The chain we want to bind ends in an isoleucine, a greasy side chain at the very tip of the sequence, just beyond a helix and beside a face of beta strands. It belongs to ubiquitin-conjugating enzyme E2 15 from Schizosaccharomyces pombe, and our binder is a nanobody. Every structure and binding effect here comes from calculation rather than experiment.

Here is the target: MPSSASEQLLRKQLKEIQKNPPQGFSVGLVDDKSIFEWEVMIIGPEDTLYEGGFFHATLSFPQDYPLMPPKMKFTTEIWHPNVHPNGEVCISILHPPGDDKYGYEDAGERWLPVHSPETILISVISMLSSPNDESPANIDAAKEFRENPQEFKKRVRRLVRRSIEMI

And here is the starting nanobody: ELQLVESGGGLVQAGGSLTVSCAASGRTISTARMGWSRQAPGKERELVAVILRRGNTLYADTVKGRFTISRDNAKNTLYLQMNSLKPEDTAMYYCAAVFKDEPDRTYWGQGTQVTVSG

Folding the sequences together gives this model.
Amino acid sequence: MPSSASEQLLRKQLKEIQKNPPQGFSVGLVDDKSIFEWEVMIIGPEDTLYEGGFFHATLSFPQDYPLMPPKMKFTTEIWHPNVHPNGEVCISILHPPGDDKYGYEDAGERWLPVHSPETILISVISMLSSPNDESPANIDAAKEFRENPQEFKKRVRRLVRRSIEMI
Amino acid sequence: ELQLVESGGGLVQAGGSLTVSCAASGRTISTARMGWSRQAPGKERELVAVILRRGNTLYADTVKGRFTISRDNAKNTLYLQMNSLKPEDTAMYYCAAVFKDEPDRTYWGQGTQVTVSG
């Protein structure tokens, strides 16, 4: 059981990311009792549809981290092709290695043990800037994004306004 | 009962500085998530800065490097230090708090007006 090594790595990574967080992100623990459950607060990046929104998410790390990726879940309502209706973020960096039987994803795009919370958050910035509708987690959001971008924008902006009223 | 009362707003020349305060009564703010939002006439309310329960801060891109949010637990007061003010910073500034035991409820103050001229 590598949980002690995982815990030591996560403590180091938490200190590093808190010292120099990605722009618009703040990272901490959900509960002081577990290093495996992180709280992430996000101000939506400039020049995205999510600009100025205030979003809450959690990172839940597995006991065999970094061999397996964490799960990231928005607890603030968000409308995005790559975010499941239950809030789970579904981007390739967070997909376990070796699950693609048919080779639909490039192996270098999936989770690798060299990744870190920092690289995850940078990928989330990219996700917000450039939604990927090829393998959506939210089919309705992906369809709206493709076929009715004005309505997609209106829905996103409504949720952004709601997010800052519930900080 | 909790009350949040903003003060310190006023008229200031472009390039100047101003501190707005939010005094809390009825509850301690030491472990609350707090923030400042602003709303200019005819515009949507926008988030300016947040201070988290553990003291970490977040800033909107429009104010980063110019504004500083801070909390004085002894005085039960939240501050926003605003430097290098621009006419675009003219707005009503609102204090907000979310407490651990009521995570789904945001308490708002009445606001304090900041007007940047010139």

We number each chain sequentially, without an antibody numbering scheme. At the start, the binder's CDR2 lies across the strands, where the target offers Met41, Ile43 and Phe54. The terminal isoleucine, target Ile167, meets binder Arg33 from CDR1 and Ala96 and Val98 from CDR3. Mutations are always in the binder, and each design is built on, and compared with, the best design so far.

We begin with Asn56Tyr, in CDR2, where the asparagine only grazes target Gln18, Ser26 and Val27. Predicted binding is sharply reduced. No reliable pose emerges, so we can only guess that the ring is too large to sit against this strand.

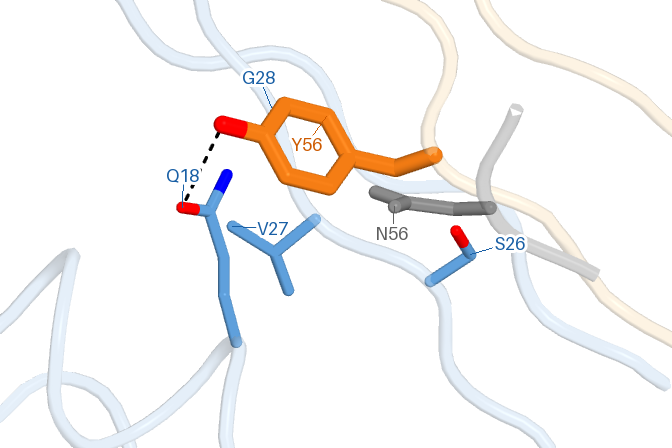
Asn56Tyr, with the old side chain in gray, the new one in orange, and target Gln18, Ser26, Val27 and Gly28 in blue. Here and below, any dashes link polar atoms that lie close in one sampled model; the text follows the consensus of the predictions, so the two can differ.

Next comes Arg33Trp/Leu58Phe. The arginine rests on target Met41, Phe54 and Ile167 and hydrogen-bonds to the Ile167 backbone. The leucine, in CDR2, spans target Gly24, Phe25, Ser26, Met41, Ile43 and Phe54. This pair is expected to hurt badly. Again there is no trustworthy pose, and either aromatic replacement could be responsible.

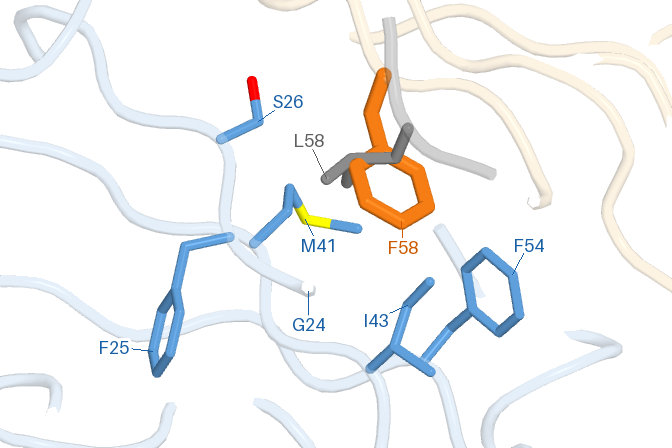
Leu58Phe among target Gly24, Phe25, Ser26, Met41, Ile43 and Phe54.

Now take Val98Arg, replacing the CDR3 valine that leans on target Ile167. Predicted binding is improved. Arginine keeps that contact, lies against target Met166 and hydrogen-bonds to its backbone, while binder Thr106 loses its bond to the backbone of target Glu165. A long side chain with a donor at its tip probably suits the exposed carbonyls of a chain end. We carry Arg98 forward.

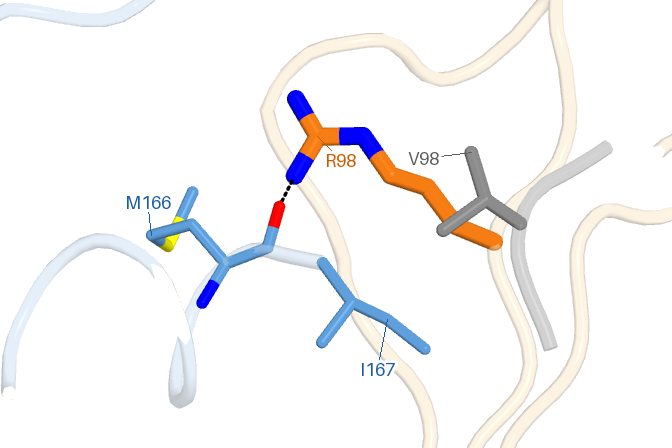
Val98Arg beside target Met166 and Ile167.

Leu58Trp changes the leucine that bridges the target's Gly24 to Ser26 stretch and its hydrophobic patch. The result is a large reduction in predicted binding. Tryptophan still reaches target Met41, Ile43 and Phe54 but gives up Gly24, Phe25 and Ser26, suggesting that a broad, rigid ring cannot settle where leucine does.

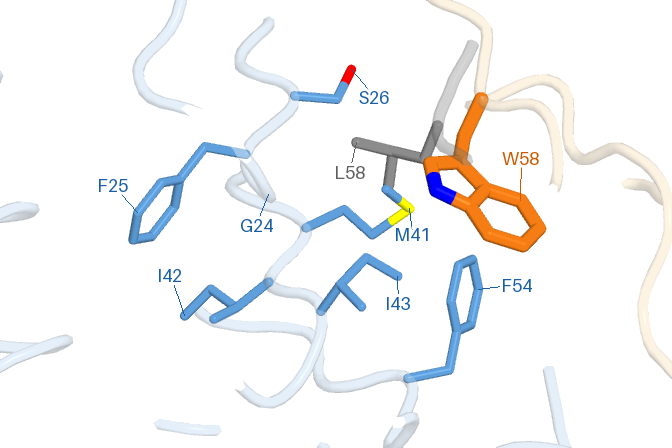
Leu58Trp with target Gly24, Phe25, Ser26, Met41, Ile42, Ile43 and Phe54.

What about Arg98Ile, at the arginine holding target Met166 and Ile167? Predicted binding is greatly reduced. Isoleucine touches both residues, but its side chain cannot make the hydrogen bond. That loss may contribute, as may polar contacts lost at binder Arg54 and Lys64.

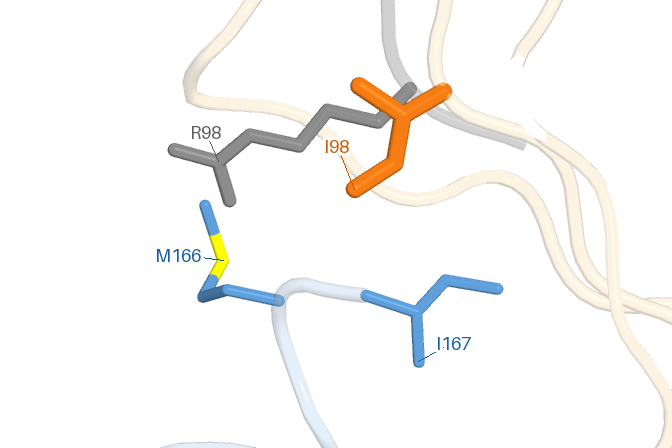
Arg98Ile next to target Met166 and Ile167.

Arg53Tyr/Arg98Val alters a CDR2 arginine with no stable partner, along with the arginine bonded to target Met166. The combination is expected to hurt. Tyr53 meets target Glu39 and bonds to it through its own backbone, while Val98 touches only target Ile167. Giving up the earlier gain at position 98 may be the cost, though the two effects are mixed.

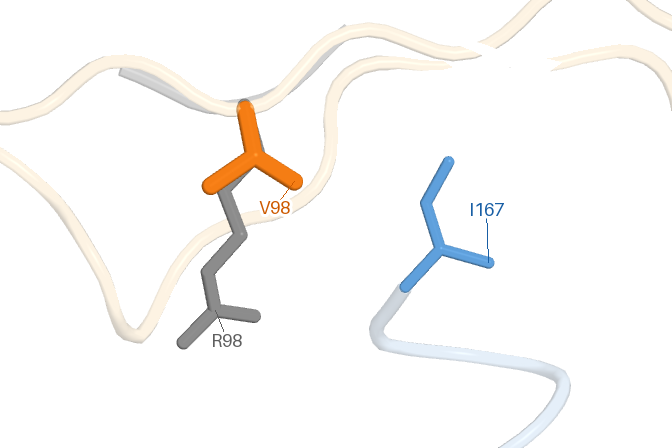
Arg98Val near target Ile167, with the old binder overlaid on the new pose.

In Arg53Ile/Asn56Thr, we change that same unengaged arginine and the asparagine, which in the best design so far hydrogen-bonds to target Ser26. Predicted binding is slightly reduced. Ile53 finds no lasting partner, and Thr56 touches the serine without bonding to it. The missing bond is a plausible cause, but this pair alone cannot tell us.

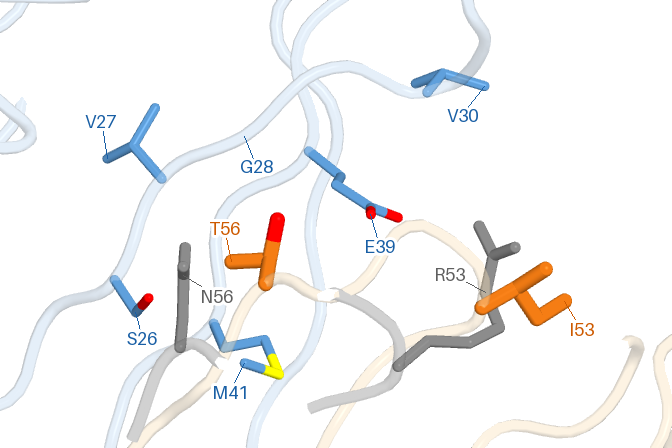
Arg53Ile/Asn56Thr with target Ser26, Val27, Gly28, Val30, Glu39 and Met41.

Over in CDR1, Gly35Met adds a side chain where glycine scarcely reaches target Ile167. Predicted binding is essentially unchanged. Methionine contacts target Ile164 and Ile167, but binder Ala96 loses its hold on Ile167, and packing slips at binder Leu58 and Arg98. We seem to have traded contacts, and the glycine stays.

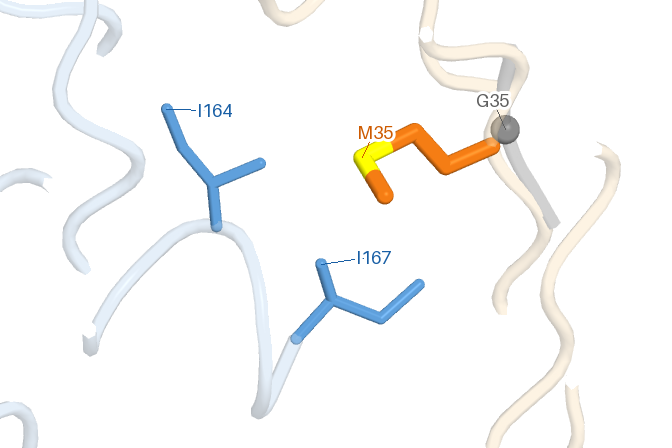
Gly35Met beside target Ile164 and Ile167.

Glu102Asp shortens a CDR3 residue that has no regular contact with the target. This leaves predicted binding about the same. Aspartate is equally unengaged and keeps the charge, which probably explains it. We retain the glutamate.

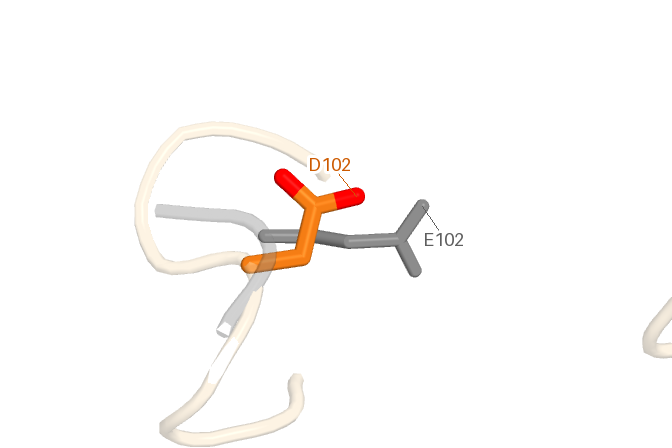
Glu102Asp, with no target residue near enough to draw.

Consider Arg54Ile/Ala96Asn. This CDR2 arginine bonds to the backbones of target Leu29 and Val30, lies against Asp31 and forms a salt bridge with Asp32, while the alanine sits on target Ile167. Predicted binding is much reduced. Ile54 merely brushes target Gln18, Gly28 and Leu29, and Asn96 hardly meets Ile167. Removing a positive charge from an acidic loop could hurt, and so could placing an amide beside a hydrophobic side chain.

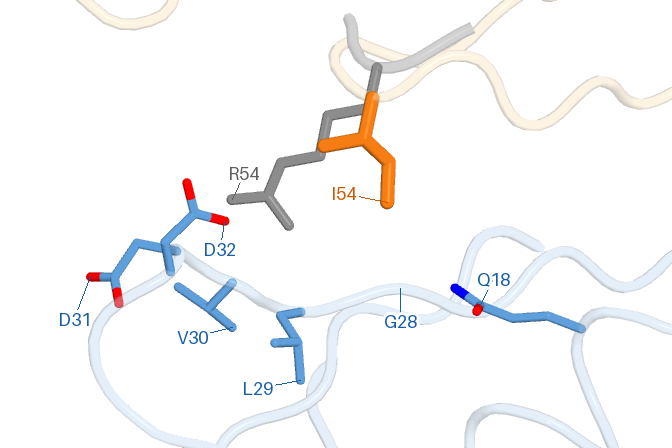
Arg54Ile with target Gln18 and the stretch from Gly28 to Asp32.

Arg54Ser changes only the arginine on that acidic loop. It is expected to hurt. Serine makes no lasting target contact and is presumably too short to replace the arginine's interactions in this design.

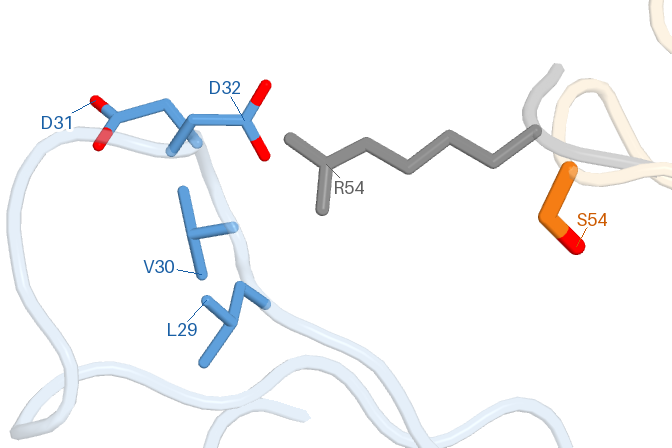
Arg54Ser alongside target Leu29, Val30, Asp31 and Asp32.

With Asn56Gln, the side chain bonded to target Ser26 grows by one carbon. Predicted binding is reduced. Glutamine loses the bond and only skims target Gln18, Ser26 and Val27, so the placement of the amide appears to matter.

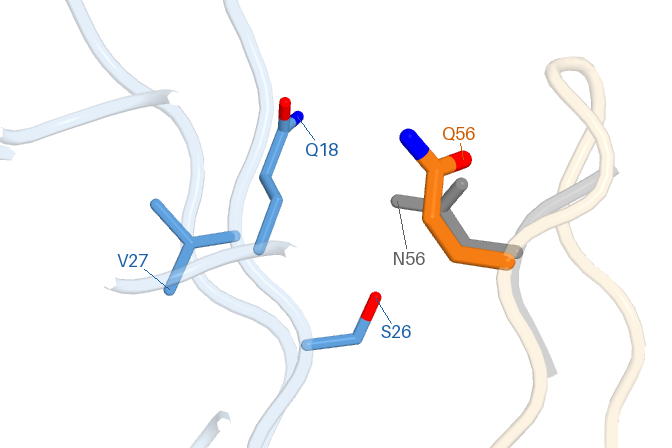
Asn56Gln near target Gln18, Ser26 and Val27.

Now we see Arg53Ile alone, at the arginine without a stable partner. Predicted binding is about unchanged, and we leave the mutation behind. Isoleucine also stays free of the target, which points toward Asn56Thr as the source of the earlier pair's small loss.

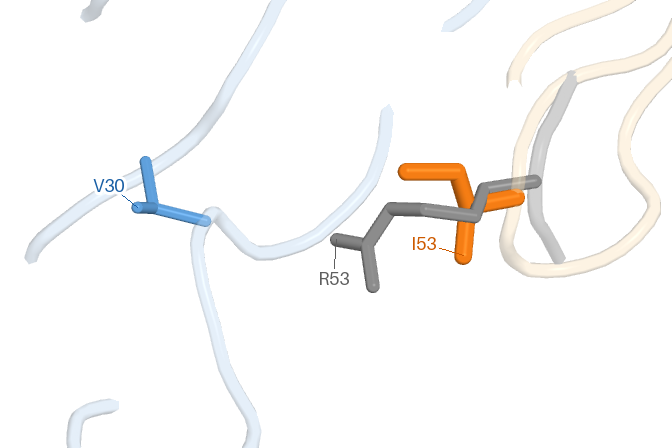
Arg53Ile and target Val30.

Arg53Phe puts a ring at that same unengaged position. Here predicted binding is slightly improved. Phenylalanine has no persistent contact either, and target Phe54 simply exchanges binder Leu58 for Leu52, so the contacts do not explain the gain. This becomes the best design so far, carrying Phe53 and Arg98.

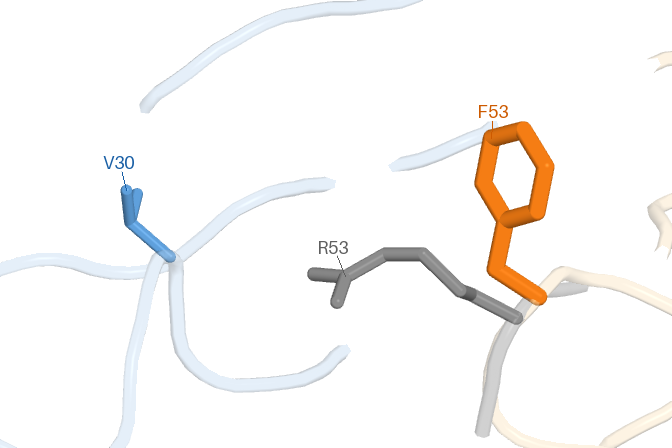
Arg53Phe and target Val30.

On that background, Arg54Gly removes a side chain that touches target Leu29, bonds to its backbone and pairs with Asp32. Predicted binding is roughly unchanged. Glycine replaces none of those contacts, so the salt bridge looks dispensable here, despite the serine result. Glycine's flexibility or the new neighbor at 53 might compensate. We keep Arg54.

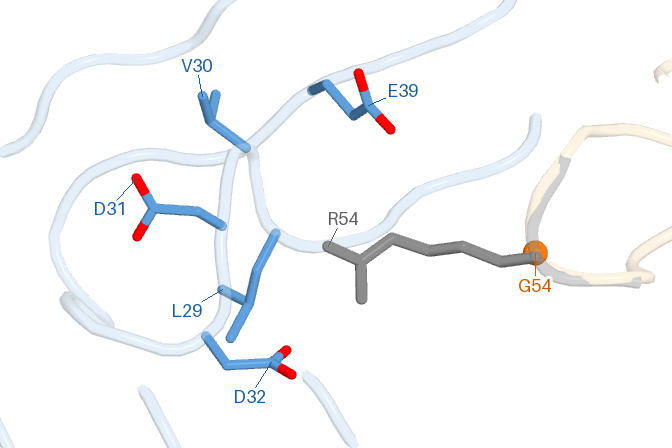
Arg54Gly with target Leu29, Val30, Asp31, Asp32 and Glu39.

Arg98Val/Asp104Tyr makes two changes in CDR3. The arginine now bonds to the backbones of target Met166 and Ile167, and the aspartate just grazes Met166. Together the mutations are expected to help slightly. Val98 keeps contact with target Ile167, and Tyr104 reaches target Thr75. Binder Arg33 leaves target Phe54 and engages Glu39 and His56, while binder Glu44 loses its salt bridge to target Arg161. This rearrangement may offset the lost backbone bonds, though we never see the tyrosine alone. Both mutations go forward.

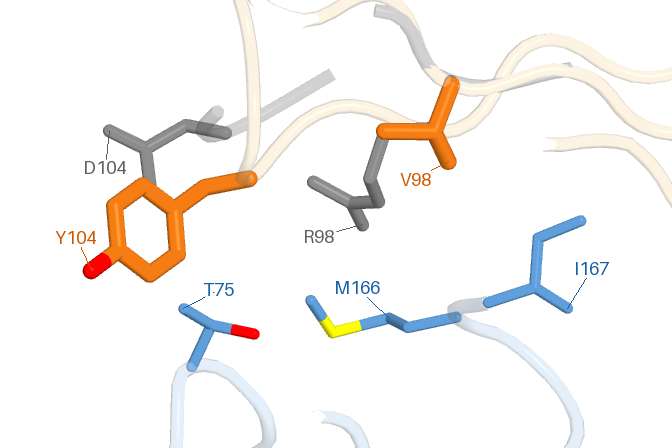
Arg98Val/Asp104Tyr with target Thr75, Met166 and Ile167, the old binder overlaid on the new pose.

Then comes Phe53Val. In the current pose, the phenylalanine lies against target Val30 and Glu39, and its backbone bonds to Glu39. Predicted binding is strongly reduced. Valine loses these contacts, and binder Arg33 leaves target Glu39 and His56 for Met41 and Phe54. The ring may therefore help support the newer arrangement.

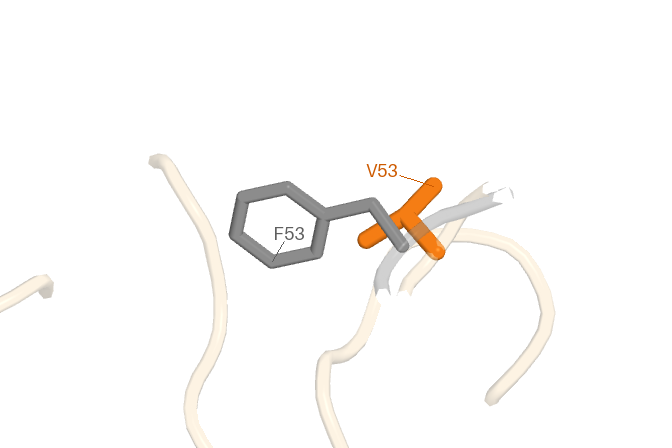
Phe53Val, with the old binder overlaid on the new pose and no target residue close enough to show.

Phe53Tyr/Arg105Lys adds a hydroxyl to the ring on target Val30 and Glu39 and swaps a CDR3 arginine that has no settled contact. We see no appreciable change in predicted binding. Tyrosine preserves the interactions with Glu39, and lysine stays unengaged, consistent with two conservative changes. Neither is kept.

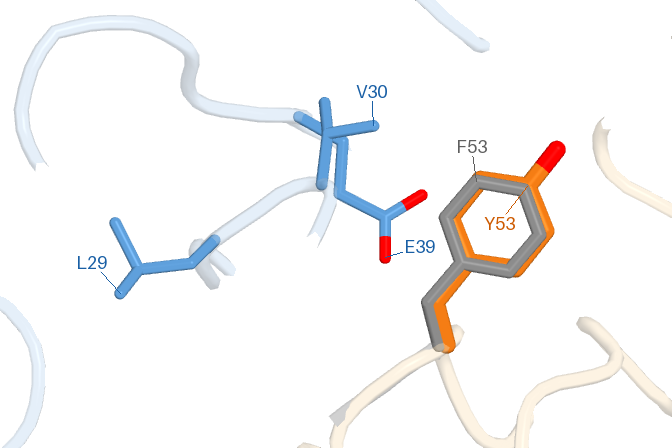
Phe53Tyr beside target Leu29, Val30 and Glu39.

In Thr57Phe/Leu58Trp, we replace a CDR2 threonine whose backbone bonds to target Ser26, and the leucine reaching from target Gly24 across to Phe54. This is expected to hurt considerably. Phe57 only brushes the serine, and Trp58 again loses target Gly24 through Ser26. The earlier single mutation makes tryptophan a likely cause, although phenylalanine may add to it.

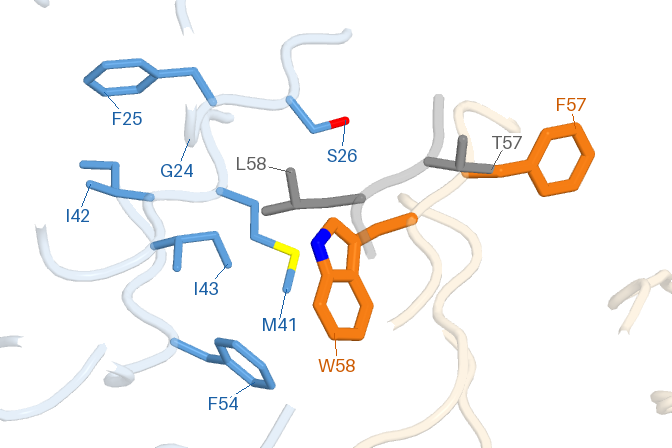
Thr57Phe/Leu58Trp among target Gly24, Phe25, Ser26, Met41, Ile42, Ile43 and Phe54.

So the best design overall is the one made by Arg98Val/Asp104Tyr. Because position 98 returns to valine, it differs from the start only by Arg53Phe/Asp104Tyr. Its predicted binding is greatly improved over the start, and its interface is modelled with confidence.

Here is its sequence: ELQLVESGGGLVQAGGSLTVSCAASGRTISTARMGWSRQAPGKERELVAVILFRGNTLYADTVKGRFTISRDNAKNTLYLQMNSLKPEDTAMYYCAAVFKDEPYRTYWGQGTQVTVSG

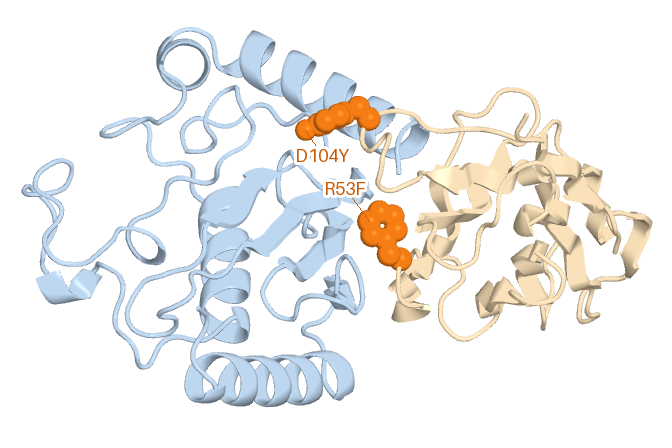
The whole final complex, with the target pale blue, the binder pale orange and the side chains of Arg53Phe/Asp104Tyr as orange spheres.

What, then, does this target want? On its strands, the predictions favor a closely fitted CDR2: leucine at binder position 58, covering both the hydrophobic patch and the stretch around target Ser26, and a short amide, asparagine, at 56. In the final pose they favor an aromatic ring at binder 53, phenylalanine or tyrosine, against target Glu39. Arginine at binder 54 suits the acidic loop, although glycine does about as well alongside Phe53.

At the target's terminal isoleucine, the favored design keeps binder Arg33 bonded to the backbone, with small hydrophobic Ala96 and Val98 packed close by. Arginine at 98 is preferred in the starting background, while valine serves in the design that also has Phe53 and Tyr104, the latter resting on target Thr75.

The predictions argue against tryptophan at binder 58, tyrosine or glutamine at 56, serine at 54, isoleucine at 98, and valine at 53 once the ring there is engaged. Several of these preferences come from a single background, so check each against the pose your own design adopts.